Student: What stands out at this site on the antitoxin VbhA domain-containing protein from Pyrodictiaceae?

Tutor: A phenylalanine at the end of a helix, offering its ring to the binder beside a stretch of aliphatic side chains and arginines. The structures and binding changes we discuss are a computational model's predictions, not observations.

Student: Here is the target: MRPWADPMARGIHPDPAVERAVREVRAVRERIGALLTLARRARAAGRGDEAERILDDFFEGRIGYETARKKLERLAEC

And the starting binder, a nanobody: QVQLVESGGGLVQPGGSLRLSCAASGIIDSINYAGWYRQAPGKQRELVARSTRRGNTDYADSVKGRFTISRDNDKSTVYLQMNSLKPEDTAVYYCNILAVDRRSFTADNSWGQGTQVTVSS

Here is the predicted structure of the unmutated complex.
Amino acid sequence: MRPWADPMARGIHPDPAVERAVREVRAVRERIGALLTLARRARAAGRGDEAERILDDFFEGRIGYETARKKLERLAEC
Amino acid sequence: QVQLVESGGGLVQPGGSLRLSCAASGIIDSINYAGWYRQAPGKQRELVARSTRRGNTDYADSVKGRFTISRDNDKSTVYLQMNSLKPEDTAVYYCNILAVDRRSFTADNSWGQGTQVTVSS
């Protein structure tokens, strides 16, 4: 068991607001993981610099998840 | 591995203020999610405040209007400004950060070791 795998799930109060926050954090983590996996593929294909710029746009809020995902998928396909 | 160091806790009288800091060390490009939690003796841990990538914030009802989460991405630090403190705010406060390392294309979800806040008349 990793000490940080899901600290939100251990001993977290069952308050509805807390449960909502836990679900939201989990969803965000999953989306970020997907984008990072695609970025690693794009880097393996020689397009790491482009992948970094797309991630910058996403993390700074300039583009949304679906836009970032599509852009990274195109970079990773080649 | 991201390491977090919380500071700024202490003993304060009711009505006083404290600012908690959570400094991230290690490689991070952005803090995607930051949250402050607290746990008082004999009570369950609860979310106090959170901040997301888009700048949205959310607060527990018990602290709204009194506490403010903020961050300084240049210093990789997250803050919790606590005003109008009450005895029921006494707890160990923990920060949680979901950070991204652009160089390795990885993310790390980390917790601090906690800082004690005591509000006593």
């Amino acid at each position: 068991m990793r000490p940080w795998a899901d600290p939100m799930a251990r001993g977290i109060h069952p308050d509805p607001a807390v449960e909502r926050a836990v679900r939201e954090v989990r969803a965000v983590r999953e989306r970020i993981g997907a984008l990072l996996t695609l970025a690693r593929r794009a880097r393996a294909a020689g397009r790491g610099d482009e992948a970094e710029r797309i991630l910058d746009d996403f993390f700074e809020g300039r583009i949304g998840y679906e836009t970032a995902r599509k852009k990274l998928e195109r970079l990773a396909e080649c | 591995q991201v390491q977090l160091v919380e500071s700024g806790g202490g003993l304060v009288q009711p009505g006083g203020s404290l600012r908690l800091s959570c400094a991230a060390s290690g490689i991070i490009d952005s803090i995607n999610y930051a949250g402050w939690y607290r746990q008082a003796p004999g009570k369950q841990r609860e979310l106090v405040a959170r901040s997301t990538r888009r700048g949205n914030t959310d607060y527990a009802d018990s602290v709204k209007g009194r506490f403010t989460i903020s961050r300084d991405n240049d210093k990789s630090t997250v803050y919790l400004q606590m005003n109008s403190l009450k005895p029921e705010d006494t707890a160990v406060y923990y920060c949680n950060i979901l950070a991204v390392d652009r160089r390795s294309f990885t993310a790390d979800n980390s917790w601090g070791q906690g800082t004690q806040v005591t509000v006593s008349s």

How do they meet?

Tutor: Numbering runs sequentially along each chain, without an antibody scheme. The binder's CDR2 and CDR3 loops meet that ring, Phe59, and CDR3 also reaches the target's Arg29 and Arg40. CDR1 touches the target's Val25 and Ile32, and the framework adds contacts nearer the target's N-terminus. Each design edits the baseline, the best binder so far.

Student: What does p.Tyr33Phe do in CDR1?

Tutor: The predicted effect is neutral, so the baseline stays. Tyrosine packs against the target's Val25, while phenylalanine meets Val28 instead. Either ring finds a valine, which suggests the hydroxyl matters little.

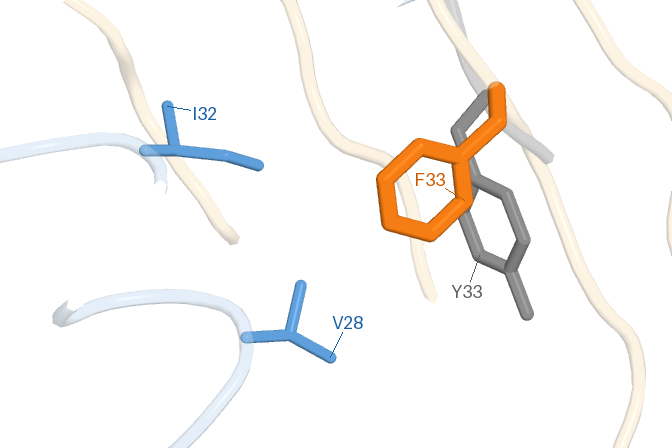
The p.Tyr33Phe edit near target Val28 and Ile32, with the old binder laid onto the new pose, the old side chain gray, the new one orange and target residues blue. Dashes in these pictures mark polar contacts in a single prediction; some don't hold up in repeat predictions, and the text doesn't count them.

Student: And p.Asn109Ser, in CDR3?

Tutor: It is expected to bind about as well, and is not kept. Asparagine only grazes the target's Trp4 and Arg29, whereas serine hydrogen-bonds to Arg29. That bond may merely replace one to water.

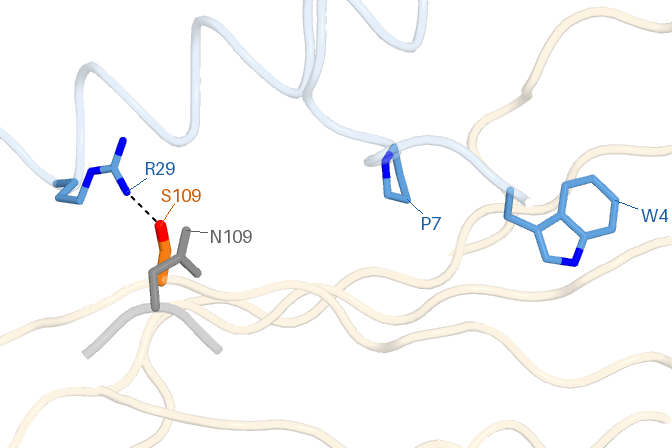
The p.Asn109Ser edit with target Trp4, Pro7 and Arg29.

Student: What about p.Ala107Val, in the same loop?

Tutor: This design is predicted to bind far better and becomes the baseline. Alanine hardly reaches the target's Ile32 and Leu36, but valine rests against both and against Arg29. The pose shifts, bringing binder Leu98 onto target Val25 and Val28, and binder Tyr37 onto Val18. Valine's extra methyl groups probably fill a hydrophobic gap and help seat the rest of the interface.

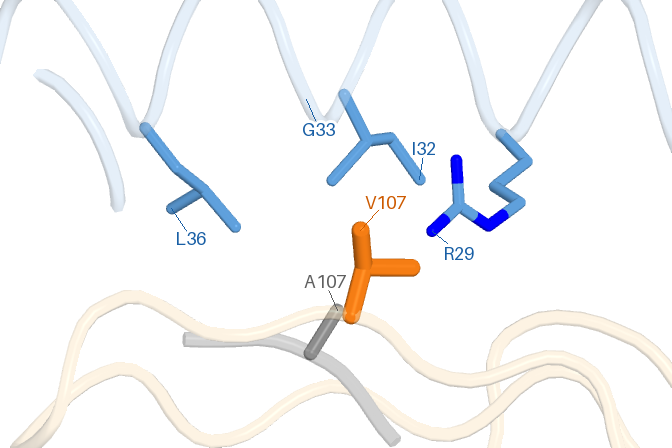
The p.Ala107Val edit with target Arg29, Ile32, Gly33 and Leu36.

Student: How does p.Val107Met compare?

Tutor: It is expected to be a much weaker binder, so valine stays. Methionine retains valine's partners and adds the target's Gly33, but the binder's Leu98 and Tyr37 lose the contacts they just gained. The longer chain may prop the surfaces apart.

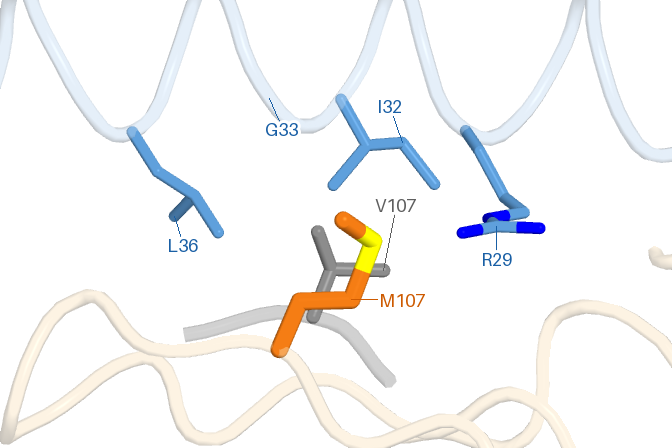
The p.Val107Met edit with target Arg29, Ile32, Gly33 and Leu36.

Student: What happens with p.Phe105Ile, also in CDR3?

Tutor: Predicted binding is essentially unchanged, and so is the baseline. Phenylalanine spans the target's Leu36, Ala39, Arg40, Arg43, Glu52 and Leu55, with a backbone hydrogen bond to Arg40. Isoleucine touches only Leu36 and Arg40 and loses that bond. Binder Arg102 gains a salt bridge to target Glu52, which may compensate.

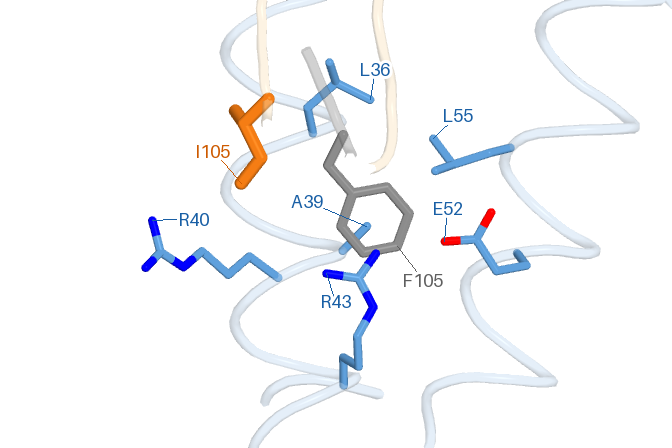
The p.Phe105Ile edit with target Leu36, Ala39, Arg40, Arg43, Glu52 and Leu55.

Student: Suppose we combine p.Tyr33Ser, p.Leu98Ala and p.Arg103Ile?

Tutor: The combination is computed to be strongly unfavorable and is dropped. In the baseline, binder Tyr33 and Leu98 cover target Val25, Leu98 also meets Val28 and Arg29, and binder Arg103 makes a backbone hydrogen bond to Arg43. The edited binder has no reliable pose. Shrinking two hydrophobic side chains plausibly hollows out the interface, but no single edit can be blamed.

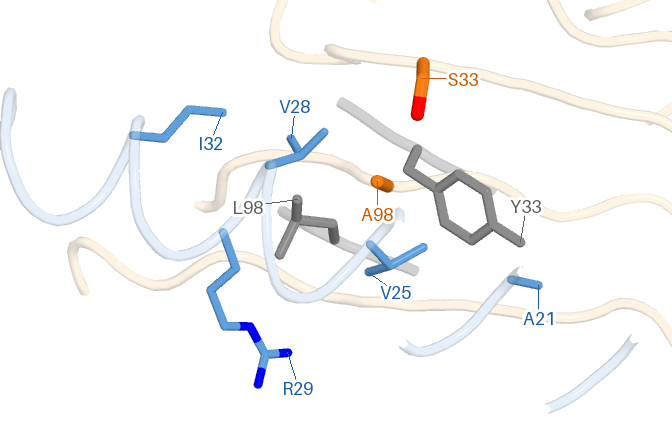
The p.Leu98Ala and p.Tyr33Ser edits with target Ala21, Val25, Val28, Arg29 and Ile32.

Student: And p.Val100Pro, p.Arg103Lys and p.Val107Leu together, all in CDR3?

Tutor: That design is predicted to bind far worse, so none is kept. Proline preserves valine's contacts with the target's Ile32 and Phe59. Lysine keeps the backbone bond to Arg43 and adds a salt bridge to Glu52. Leucine, however, holds only Ile32, losing Arg29 and Leu36, and the pose shifts. Poor fit at 107 is a reasonable suspect, though proline could also strain the loop.

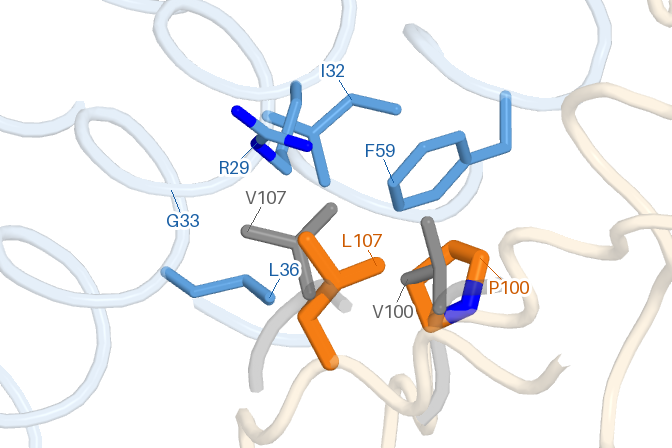
The p.Val107Leu and p.Val100Pro edits with target Arg29, Ile32, Gly33, Leu36 and Phe59.

Student: What does p.Val107Pro do alone?

Tutor: Its predicted effect is strongly negative, and the baseline stands. Valine sits against the target's Arg29, Ile32 and Leu36, but with proline the binder cannot be placed with confidence. Proline restricts the backbone and lacks an amide hydrogen, so it may distort CDR3.

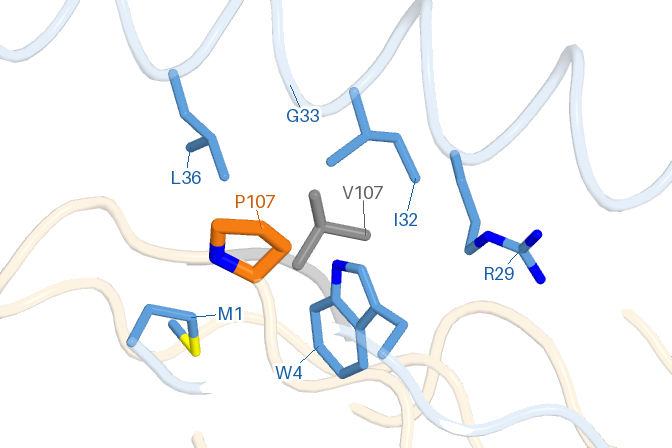
The p.Val107Pro edit with target Met1, Trp4, Arg29, Ile32, Gly33 and Leu36.

Student: How about p.Val100Leu?

Tutor: A much weaker binder is expected, and the edit is discarded. Leucine keeps the target's Phe59 but trades Ile32 for Leu36. Further away, binder Leu98 leaves target Val25, and framework residues Arg45 and Trp111 leave target Pro7. The extra length seems to unsettle the wider fit.

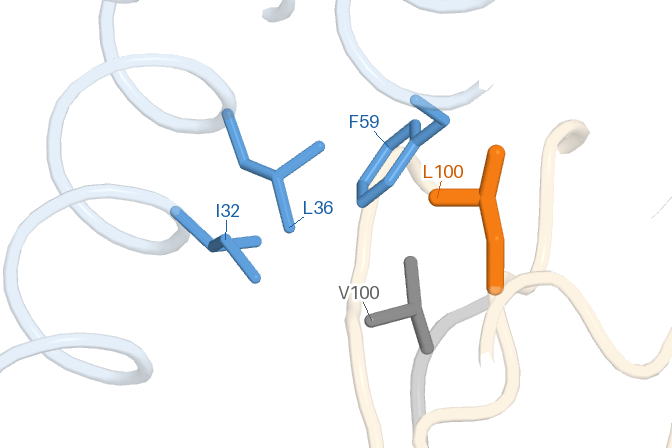
The p.Val100Leu edit with target Ile32, Leu36 and Phe59.

Student: What does p.Phe105Leu give?

Tutor: It is computed to be favorable and becomes the baseline. Leucine gives up the target's Glu52 and Leu55 but keeps Leu36, Ala39, Arg40 and Arg43, along with the backbone bond to Arg40. Unlike isoleucine, it branches away from the backbone, as phenylalanine does, so it may fit the same space with less bulk. Lost contacts alone do not explain the gain.

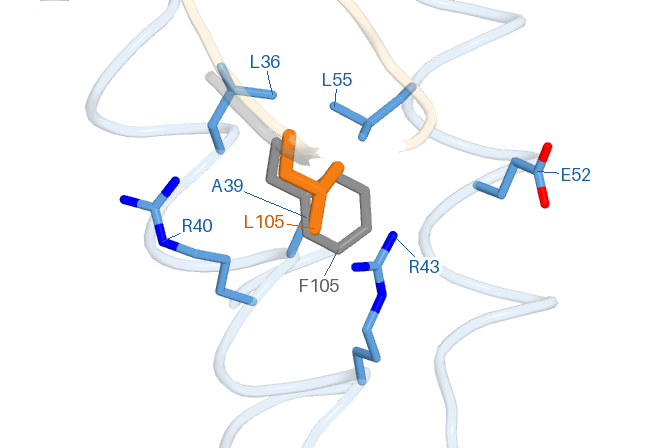
The p.Phe105Leu edit with target Leu36, Ala39, Arg40, Arg43, Glu52 and Leu55.

Student: And p.Arg102Phe, nearby in CDR3?

Tutor: This one is predicted to bind worse and is set aside. Both side chains lie against the target's Phe59, but only arginine forms a salt bridge with Asp56. A new backbone hydrogen bond to target Arg43 apparently fails to make up for that loss.

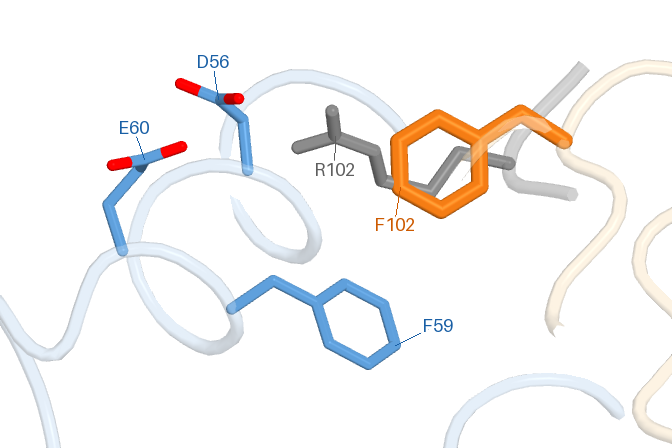
The p.Arg102Phe edit with target Asp56, Phe59 and Glu60.

Student: What about p.Asp58Glu, in CDR2?

Tutor: No real change is predicted, so aspartate stays. Neither residue contacts the target consistently, and the charge is the same, which probably explains the indifference.

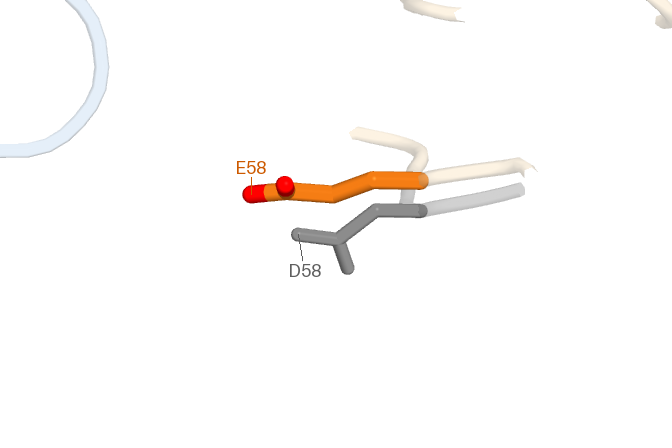
The p.Asp58Glu edit, with no target residue close enough to be drawn.

Student: What comes of p.Leu98Ile, in CDR3?

Tutor: The predicted effect is negative, and leucine is retained. Both isomers meet the target's Val25, Val28 and Arg29, and other contacts even appear elsewhere, so the contacts do not explain this. Branching next to the backbone may suit the position less well.

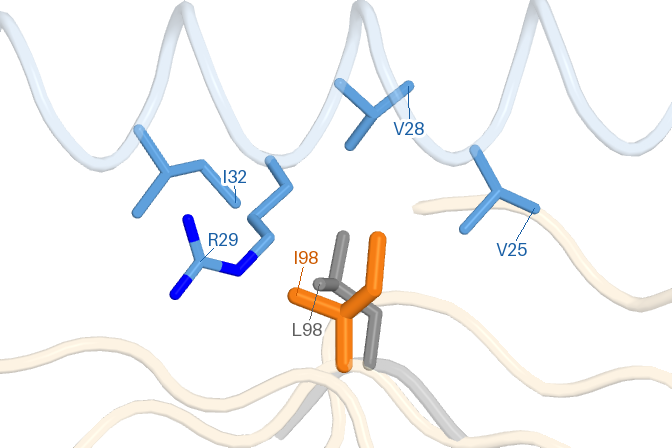
The p.Leu98Ile edit with target Val25, Val28, Arg29 and Ile32.

Student: How does p.Val107Met fare now that the binder carries Leu105?

Tutor: It is expected to be a weaker binder, though the drop is smaller than before, and valine stays. Methionine touches the target's Arg29 and Ile32 but loses Leu36. In both backgrounds, a compact side chain seems to fit better than a long, flexible one.

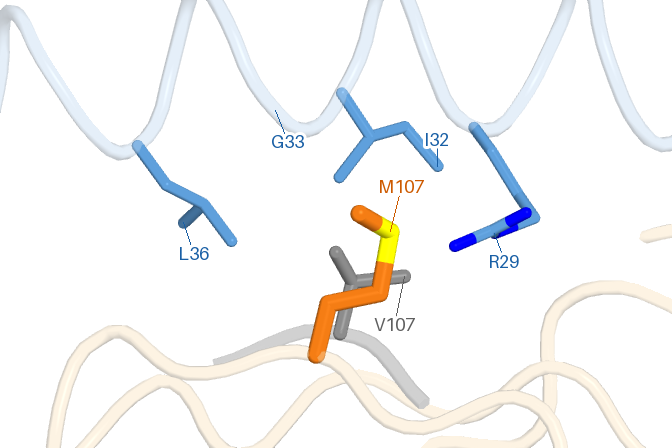
The p.Val107Met edit with target Arg29, Ile32, Gly33 and Leu36.

Student: What if p.Asn32Leu in CDR1 comes with p.Arg102Phe and p.Ser104Arg?

Tutor: Together they are predicted to bind better, and all three enter the baseline. Binder Leu32 keeps asparagine's contact with target Ile32 and adds Phe59. Binder Phe102 stays on Phe59 without the Asp56 salt bridge. Binder Arg104 just brushes target Arg40, where serine had no lasting contact.

Since p.Arg102Phe alone is computed to be unfavorable, the gain presumably depends on one or both companions. A hydrophobic cluster around Phe59 is plausible, but neither companion is isolated.

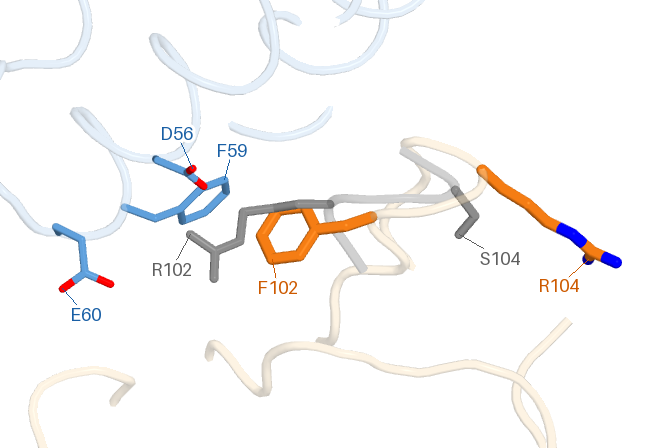
The p.Arg102Phe and p.Ser104Arg edits with target Asp56, Phe59 and Glu60.

Student: And p.Val107His?

Tutor: It is computed to be highly unfavorable and is not adopted. Histidine still meets the target's Arg29, Ile32 and Leu36, but binder Leu98 slips off target Val25. A larger, polar ring probably sits poorly on this hydrophobic patch, even with the same neighbors.

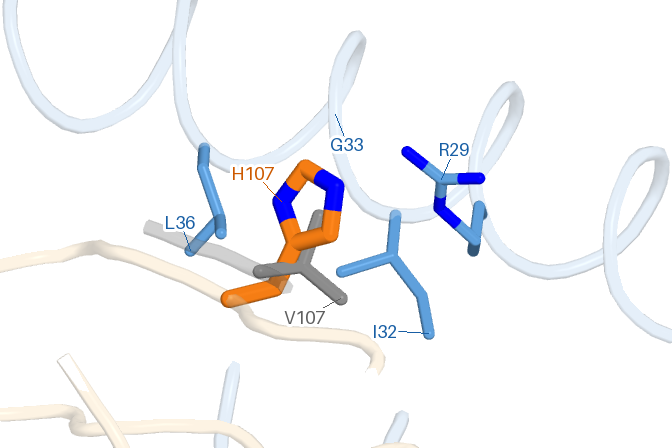
The p.Val107His edit with target Arg29, Ile32, Gly33 and Leu36.

Student: What does p.Arg53Trp do in CDR2?

Tutor: The design is predicted to bind worse, so arginine remains. Arginine lies against the target's Phe59 and hydrogen-bonds to its backbone. Tryptophan touches target Phe58 and Phe59 but loses that bond, which may be worth more than the added aromatic contact.

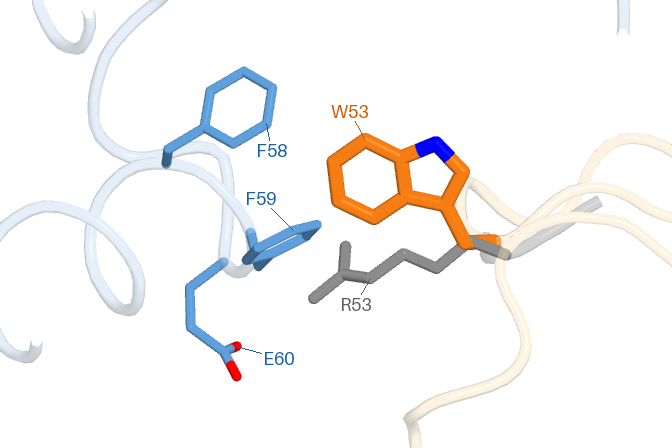
The p.Arg53Trp edit with target Phe58, Phe59 and Glu60.

Student: Which design is best overall?

Tutor: The one carrying p.Ala107Val, p.Phe105Leu, p.Asn32Leu, p.Arg102Phe and p.Ser104Arg. It is predicted to bind far better than the start, with a confidently modelled interface.

Its sequence is: QVQLVESGGGLVQPGGSLRLSCAASGIIDSILYAGWYRQAPGKQRELVARSTRRGNTDYADSVKGRFTISRDNDKSTVYLQMNSLKPEDTAVYYCNILAVDFRRLTVDNSWGQGTQVTVSS

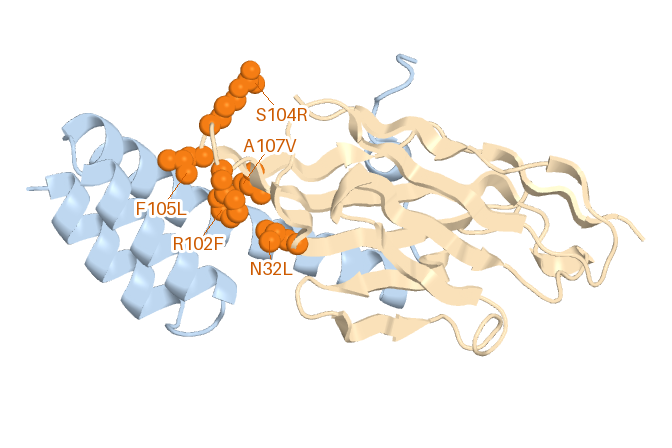
The final complex, with the target pale blue, the binder pale orange and side chains that differ from the start as orange spheres.

Student: So what does this target want from a binder?

Tutor: The predictions favor closely fitted hydrophobic side chains in CDR3. Above all, they favor valine at binder position 107, against the target's Arg29, Ile32 and Leu36. They also prefer leucine at 105, along the target helix from Leu36 to Arg43, leucine at 98 over Val25 and Val28, and valine at 100 beside Phe59. Either tyrosine or phenylalanine serves at 33.

Around the target's Phe59, they favor binder Arg53 with its hydrogen bond to the backbone, and Phe102 only in the company of Leu32 and Arg104. The framework completes the modelled interface near target Pro7 and Val18, while binder Arg50 pairs with target Glu24.

The predictions argue against methionine, histidine or proline at 107, leucine at 100, isoleucine at 98, tryptophan at 53, and replacing Arg102 with phenylalanine on its own. Here a side chain's shape appears to matter more than how many neighbors it touches.